Designing a minibinder against a Sel1 repeat protein

A tryptophan sits at the heart of this site on a Sel1 repeat protein from Kandleria vitulina, with a lysine-rich stretch on one side and a largely nonpolar loop nearby. The binder is a helical protein of 63 residues. All structures and binding outcomes here come from computation, and none has been measured.

Target sequence: MDIETLRKEVTQGNMQALFSLAQKYWQGEGVKKSKKKALELWNEGALKGDGVCAFHLGTLYEKGLIVKKDYNQARYYYLIAYRNHHKEGTLRLAYFYEHGLGLYKDIEKAKELYCEVEEWSEK

Starting binder: NKIELTQEQKVDKLLDFLDEVDDLPNKEELLDKFLEEMKEKYSGFDEEDAESHRGFLEYMRSQ

Computed backbone of the complex, before any changes:
Amino acid sequence: MDIETLRKEVTQGNMQALFSLAQKYWQGEGVKKSKKKALELWNEGALKGDGVCAFHLGTLYEKGLIVKKDYNQARYYYLIAYRNHHKEGTLRLAYFYEHGLGLYKDIEKAKELYCEVEEWSEK
Amino acid sequence: NKIELTQEQKVDKLLDFLDEVDDLPNKEELLDKFLEEMKEKYSGFDEEDAESHRGFLEYMRSQ
């Protein structure tokens, strides 16, 4: 999908297009390269409920990449990913419950999340 | 007398650097020099910050 189409999708409220648009700016495909704009679009996508952007921000906080490591922030973004049916983000949220990362350990909640992801894969 | 950067300012300097050099064939050598300069110039930018920046760039390459 080219840059003009992605811009139209974002303007029309398709938040999934924000990640793709960010990648265009990151690589300079059809626009002047801007790492800063790409990161701004990632942040915007996460806050507007794009599961892919939220998963990536969750990963940055979990690993402490360009932000201070913060399991509470990672969990916050993984929860957004889960609410938007992002598989990998949901698996990370389940892992957090299973091991008590940034929250009280809750094995039953972890099992529920793992099962939800399996159900998404069957559909 | 060294300037101490906020976390946001550290990221901004990395992104500005990348916008200047990402297309260059010697960008890895330039990155090493940039990170060493950051450690010399700014209070509170240490090896952990440099590894955080390197890890981020490695993560972005895998995406």
């Amino acid at each position: 999908m080219d840059i003009e189409t992605l811009r139209k999708e974002v303007t029309q409220g398709n938040m999934q297009a924000l990640f793709s648009l960010a990648q265009k700016y990151w690589q300079g495909e059809g626009v002047k390269k801007s790492k800063k704009k790409a990161l701004e679009l990632w942040n915007e996508g996460a806050l507007k409920g794009d599961g892919v952007c939220a998963f990536h921000l969750g990963t940055l906080y979990e690993k402490g990449l360009i932000v201070k490591k913060d399991y509470n922030q990672a969990r916050y973004y993984y929860l957004i990913a889960y609410r938007n049916h992002h598989k990998e983000g949901t698996l990370r949220l389940a892992y957090f419950y299973e091991h008590g990362l940034g929250l009280y350990k809750d094995i039953e909640k972890a099992k529920e999340l793992y099962c939800e992801v399996e159900e998404w894969s069957e559909k | 007398n060294k300037i101490e950067l906020t976390q946001e300012q550290k990221v901004d300097k990395l992104l500005d650097f990348l916008d200047e050099v990402d297309d260059l064939p010697n960008k890895e050598e330039l990155l090493d020099k940039f990170l060493e300069e950051m450690k010399e110039k700014y209070s509170g930018f240490d090896e952990e910050d440099a590894e955080s920046h390197r890890g981020f760039l490695e993560y972005m390459r895998s995406q």

In the starting model, binder helix 1 runs past target I66, K35 and K36, and the acidic loop after it meets target K33 and K35. Binder helix 3 lies across that central tryptophan, target W26, and its neighbors W42, H56 and L60. Each step alters the best design so far and is judged against it.

Step 1. With D49S+H53F+Q63T, predicted affinity rises. Binder H53 in helix 3 only grazes target I66, whereas F53 rests against it, a natural match between two nonpolar side chains. Position 49 has no lasting target contact either way, and T63 meets target H56 as Q63 does. The phenylalanine is a plausible cause, but its share cannot be separated. All three substitutions carry forward.

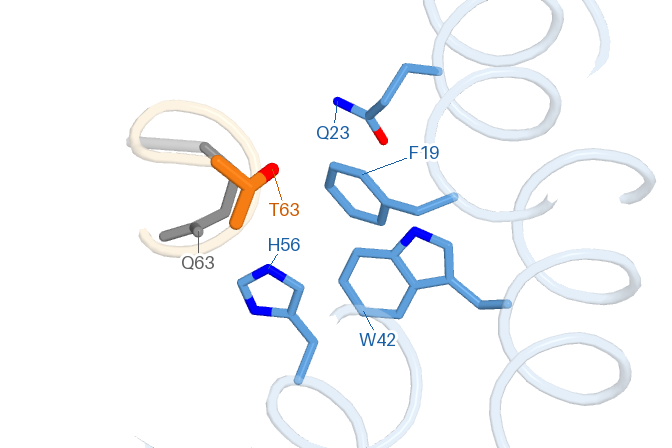
Binder Q63T near target F19, Q23, W42 and H56, with the old side chain gray, the new one orange and target residues blue. These views use one predicted model apiece and draw its polar contacts as dashes; the text goes by what most predictions agree on, which may be fewer bonds.

Step 2. F56K+M60L makes predicted affinity fall sharply, and the variant has no reliable placement on the target. In the best design so far, binder F56 lies against target W26, L39, L60 and I66, while binder M60 covers target W26 and W42. Burying a charged lysine in this nonpolar patch is probably costly, although the leucine may also contribute. Neither is kept.

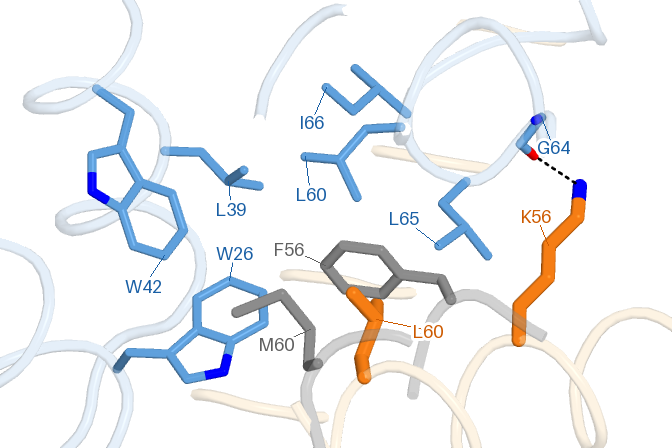
Binder F56K+M60L with target W26, L39, W42, L60 and I66.

Step 3. L15M leaves predicted affinity about the same. Both side chains reach from helix 1 to target L39, K35 and K36. A lysine has a hydrocarbon stem below its charged tip, so either nonpolar residue can plausibly settle here. The leucine stays.

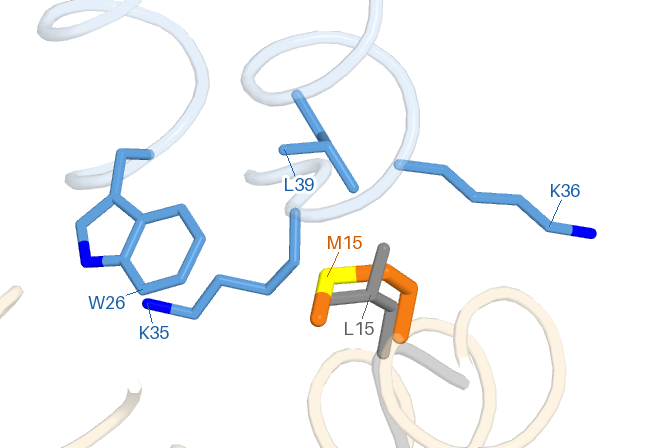
Binder L15M beside target W26, K35, K36 and L39.

Step 4. For K27V, the predicted effect is positive. Neither residue at this helix 2 position holds a contact with the target, and the new model even loses two salt bridges, from binder D22 to target K35 and from binder D23 to target K33. The contacts do not explain the gain. V27 joins the best design so far.

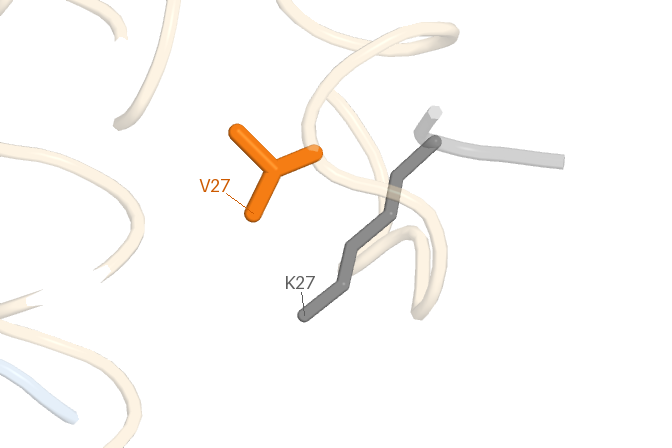
Binder K27V, with no target residue near enough to be drawn.

Step 5. D12E+L14K gives a much lower predicted affinity, with no dependable model of the complex. Both original residues are in helix 1 at the fringe of the interface, D12 brushing target K36 and L14 brushing target I66. Such light contacts hardly account for the loss, and this pair cannot show which substitution matters. Both are dropped.

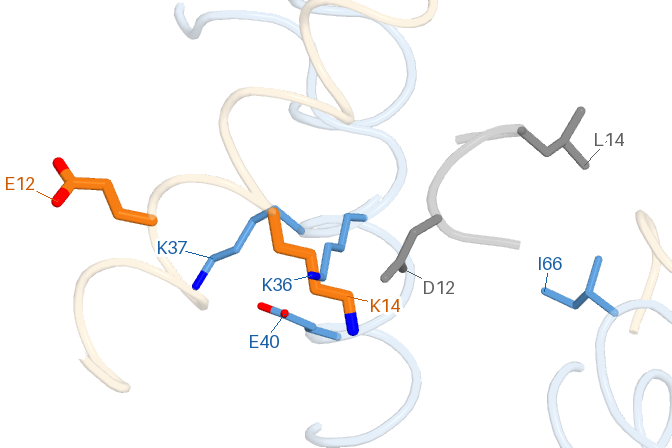
Binder D12E+L14K near target K36, K37, E40 and I66.

Step 6. After Q7G+F56M+M60F, predicted affinity falls steeply and the binding position becomes uncertain. Binder Q7 has only a light contact with target I66 to lose. The other two substitutions swap the ring and the flexible chain that cover target W26. Both remain nonpolar, which hints that shape matters, though a helix-weakening glycine clouds that inference. The variant is discarded.

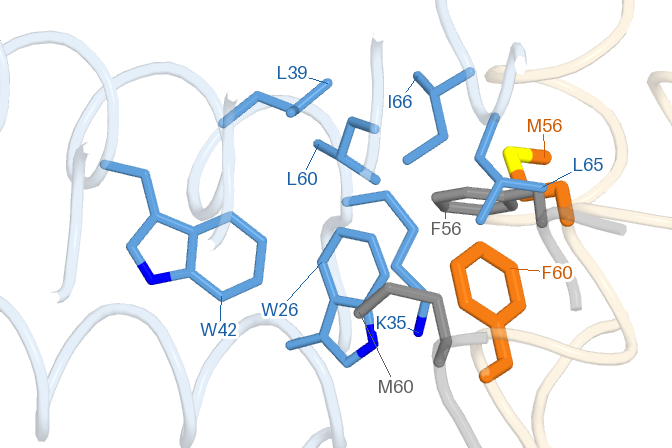
Binder F56M+M60F, part of this step, with target W26, W42, L60 and I66.

Step 7. The predicted effect of D19M+F53G+M60Q is strongly negative, and no trustworthy complex emerges. Binder D19 in helix 1 normally lies along target K33, S34 and K35 and hydrogen bonds to the K35 backbone, a bond that methionine is poorly suited to make. Glycine removes the ring beside target I66, and glutamine brings a polar group to target W26 and W42. Any of these could hurt, and none is retained.

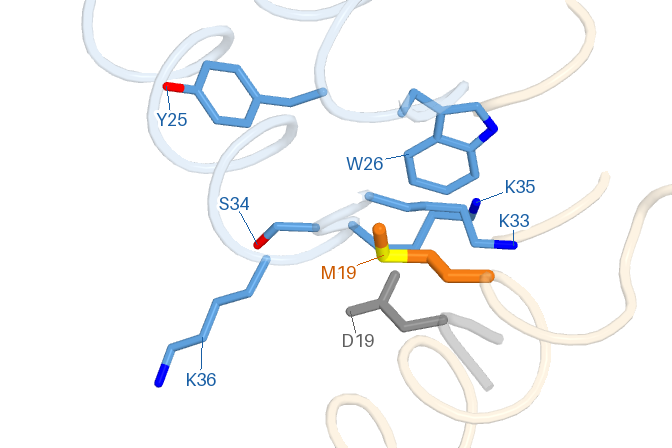
Binder D19M, part of this step, near target W26, K33, S34 and K35.

Step 8. With D19N alone, predicted affinity is far lower, and the binder cannot be placed with confidence. Asparagine is almost the size of aspartate but is neutral, with an amide in place of the carboxylate. This suggests that the backbone hydrogen bond to target K35, set among lysines, benefits from a negatively charged acceptor. D19 stays.

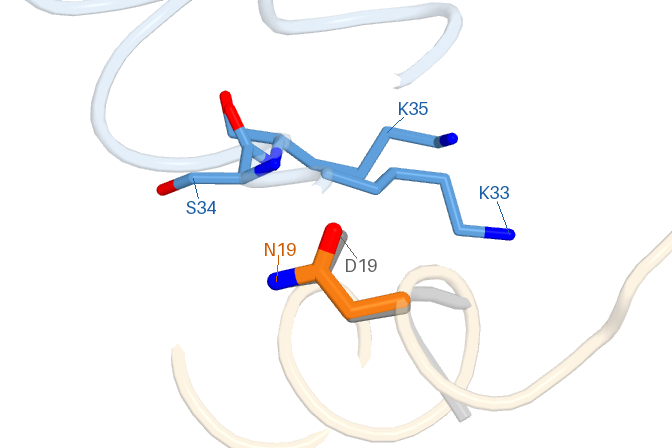
Binder D19N beside target K33, S34 and K35.

Step 9. F56D brings a large fall in predicted affinity, leaving no credible bound arrangement. The binder loses the ring that fills the space between target W26, L60 and I66. Aspartate is short and prefers water, so it probably leaves a gap while burying a charge. F56 is kept.

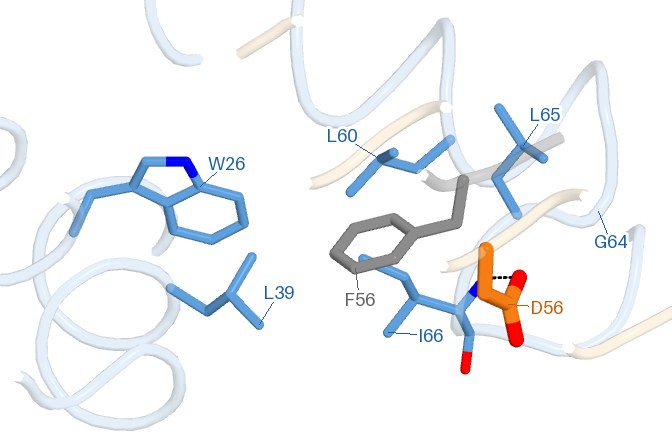
Binder F56D among target W26, L39, L60 and I66.

Step 10. Under L18I, predicted affinity falls. Both isomers lean from helix 1 onto target K35, so the contacts offer no explanation. Isoleucine branches closer to the backbone and may fit the helix or the lysine stem less comfortably. L18 remains.

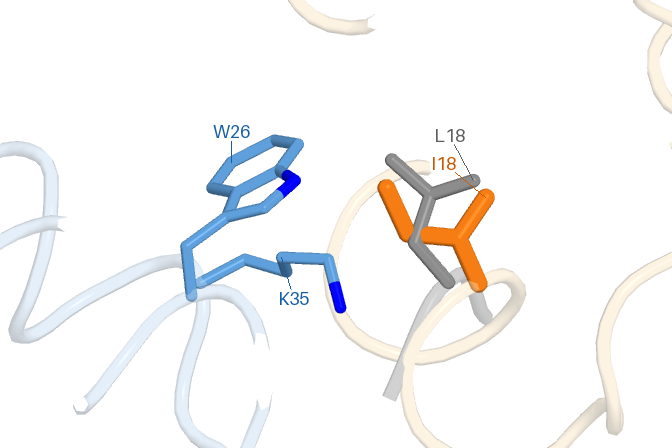
Binder L18I next to target W26 and K35.

Step 11. For F56Y, predicted affinity is much lower. The tyrosine still meets target W26, L60 and I66 and adds target L65. Elsewhere, binder D12 gains a salt bridge with target K36, and binder D22 settles against target K35. More contacts evidently need not mean a better design. The added hydroxyl may crowd the pocket or lose its water without adequate compensation, and the substitution is rejected.

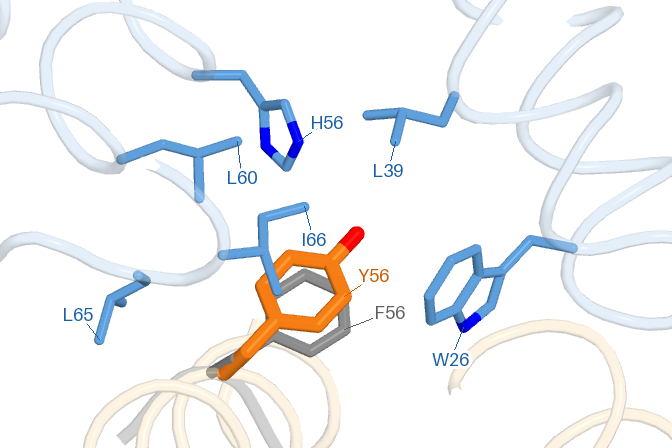
Binder F56Y with target W26, H56, L60, L65 and I66.

Step 12. D12E+L18S+Y59W has a large negative predicted effect, with no convincing docked structure. Binder Y59 in helix 3 hydrogen bonds to target H56 and T59 while resting on them and on target L60 and L65. Tryptophan is bulkier and lacks its hydroxyl. Serine also shrinks the binder's cover for target K35, and glutamate lengthens the acid near target K36. The blame cannot be divided, and all three are set aside.

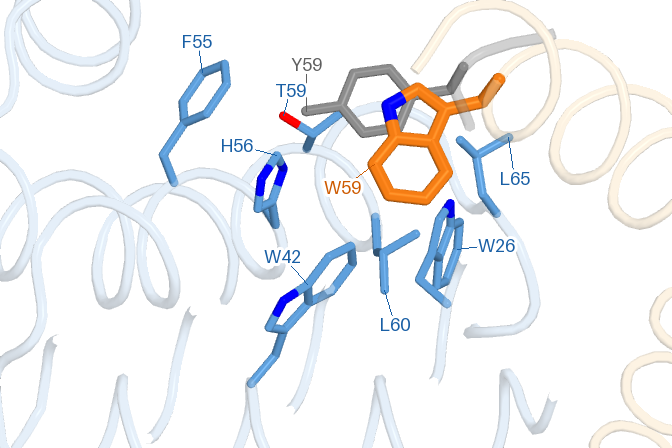
Binder Y59W, part of this step, near target W42, H56, T59, L60 and L65.

Step 13. With D19Q+F56L, predicted affinity falls a long way and the binder's position is again unresolved. Glutamine removes the charge facing the target K35 backbone, and leucine offers target W26, L60 and I66 a smaller, nonaromatic surface. The result fits the earlier ones at both positions without isolating either. Neither carries forward.

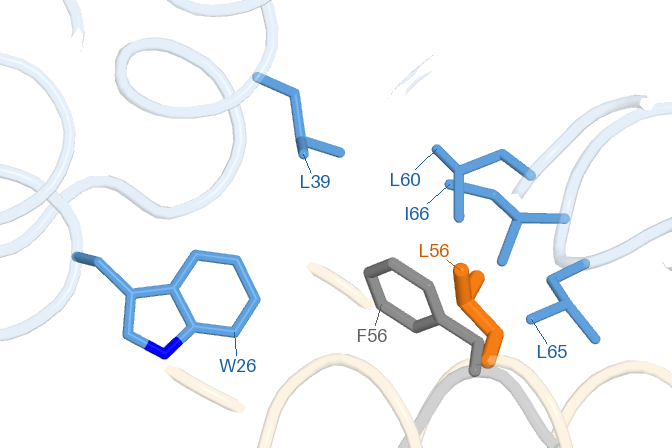
Binder F56L, part of this step, among target W26, L39, L60 and I66.

Step 14. L57H+T63M yields a higher predicted affinity. At the binder's C-terminus, T63 touches only target H56, while the longer M63 also reaches target F19 and W42, aromatic faces that suit its flexible, nonpolar chain. Position 57 in helix 3 has no persistent target contact before or after. Binder D12 also gains a salt bridge to target K36, and binder D22 packs against target K35. Methionine is the likelier contributor, though it is not tested alone. Both substitutions enter the best design so far.

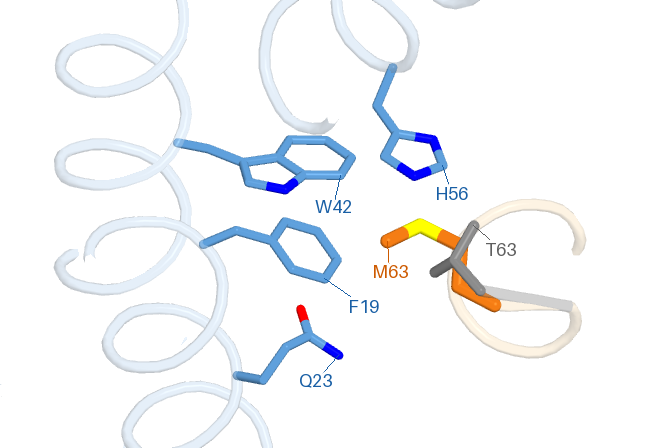
Binder T63M, part of this step, with target F19, Q23, W42 and H56.

Step 15. The predicted effect of D22G+S52P+F53L is heavily negative. Glycine gives up the binder loop's salt bridges to target K33 and K35. Binder S52 hydrogen bonds to the backbone of target G64 and I66, whereas proline has no donor and just skims target G64 and L65. Binder L53 scarcely reaches target I66. A new salt bridge from binder D19 to target K35 apparently cannot offset these combined losses, and the variant is dropped.

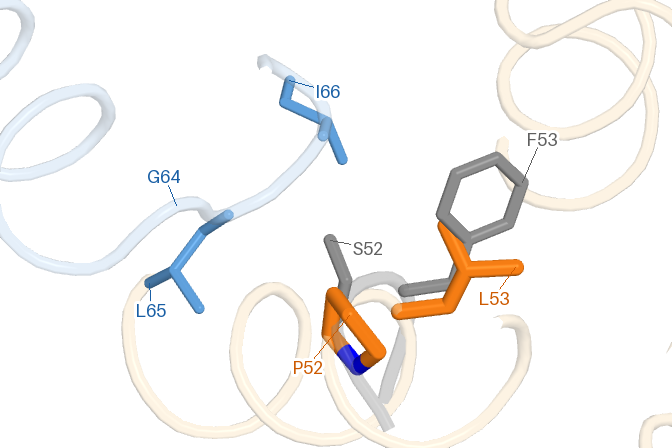
Binder S52P+F53L, part of this step, beside target G64, L65 and I66.

Step 16. With L14K by itself, predicted affinity falls sharply and no reliable complex forms in the model. This substitution is therefore enough to account for step 5, leaving the effect of D12E unknown. Since binder L14 only brushes target I66, it may matter mainly in holding the binder's helices together, a job ill suited to a charged residue. L14 stays.

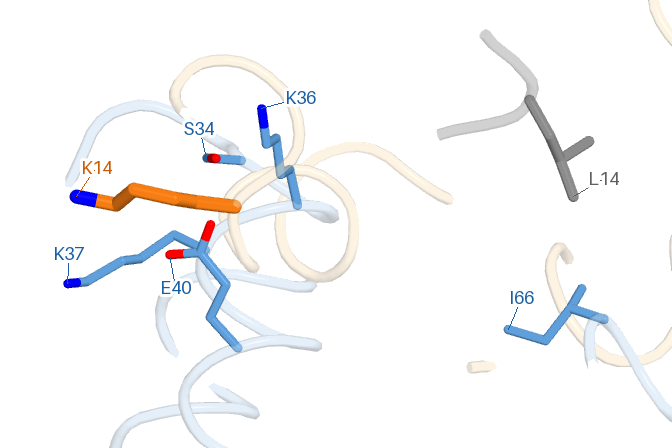
Binder L14K near target S34, K36, K37, E40 and I66.

The best design overall comes from step 14 and carries K27V+D49S+H53F+L57H+Q63M relative to the start. Its predicted affinity is far higher, and its interface is modelled with confidence.

Final binder: NKIELTQEQKVDKLLDFLDEVDDLPNVEELLDKFLEEMKEKYSGFDEESAESFRGFHEYMRSM

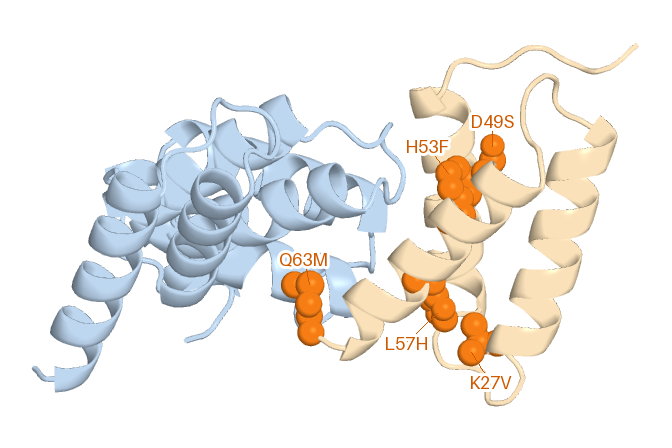
The whole final complex, with the target pale blue, the binder pale orange and side chains that differ from the start as orange spheres.

The predictions favor a closely fitted nonpolar center with polar anchors around it. Binder position 56 needs phenylalanine against target W26, L60 and I66, and even tyrosine fares badly. The favored design surrounds it with F53 on target I66, Y59 by target H56, M60 on target W26 and W42, and M63 reaching target F19, with S52 bonding to the target loop's backbone. Those five positions are only ever changed alongside others, so their individual importance is less certain.

Along the target's lysines, the predictions favor aspartate at binder position 19, leucine at 18, and leucine or methionine at 15, while binder D12 and D22 supply salt bridges in the final model. They argue against a charge at binder position 56, lysine at 14, and a neutral replacement for D19, however similar its shape.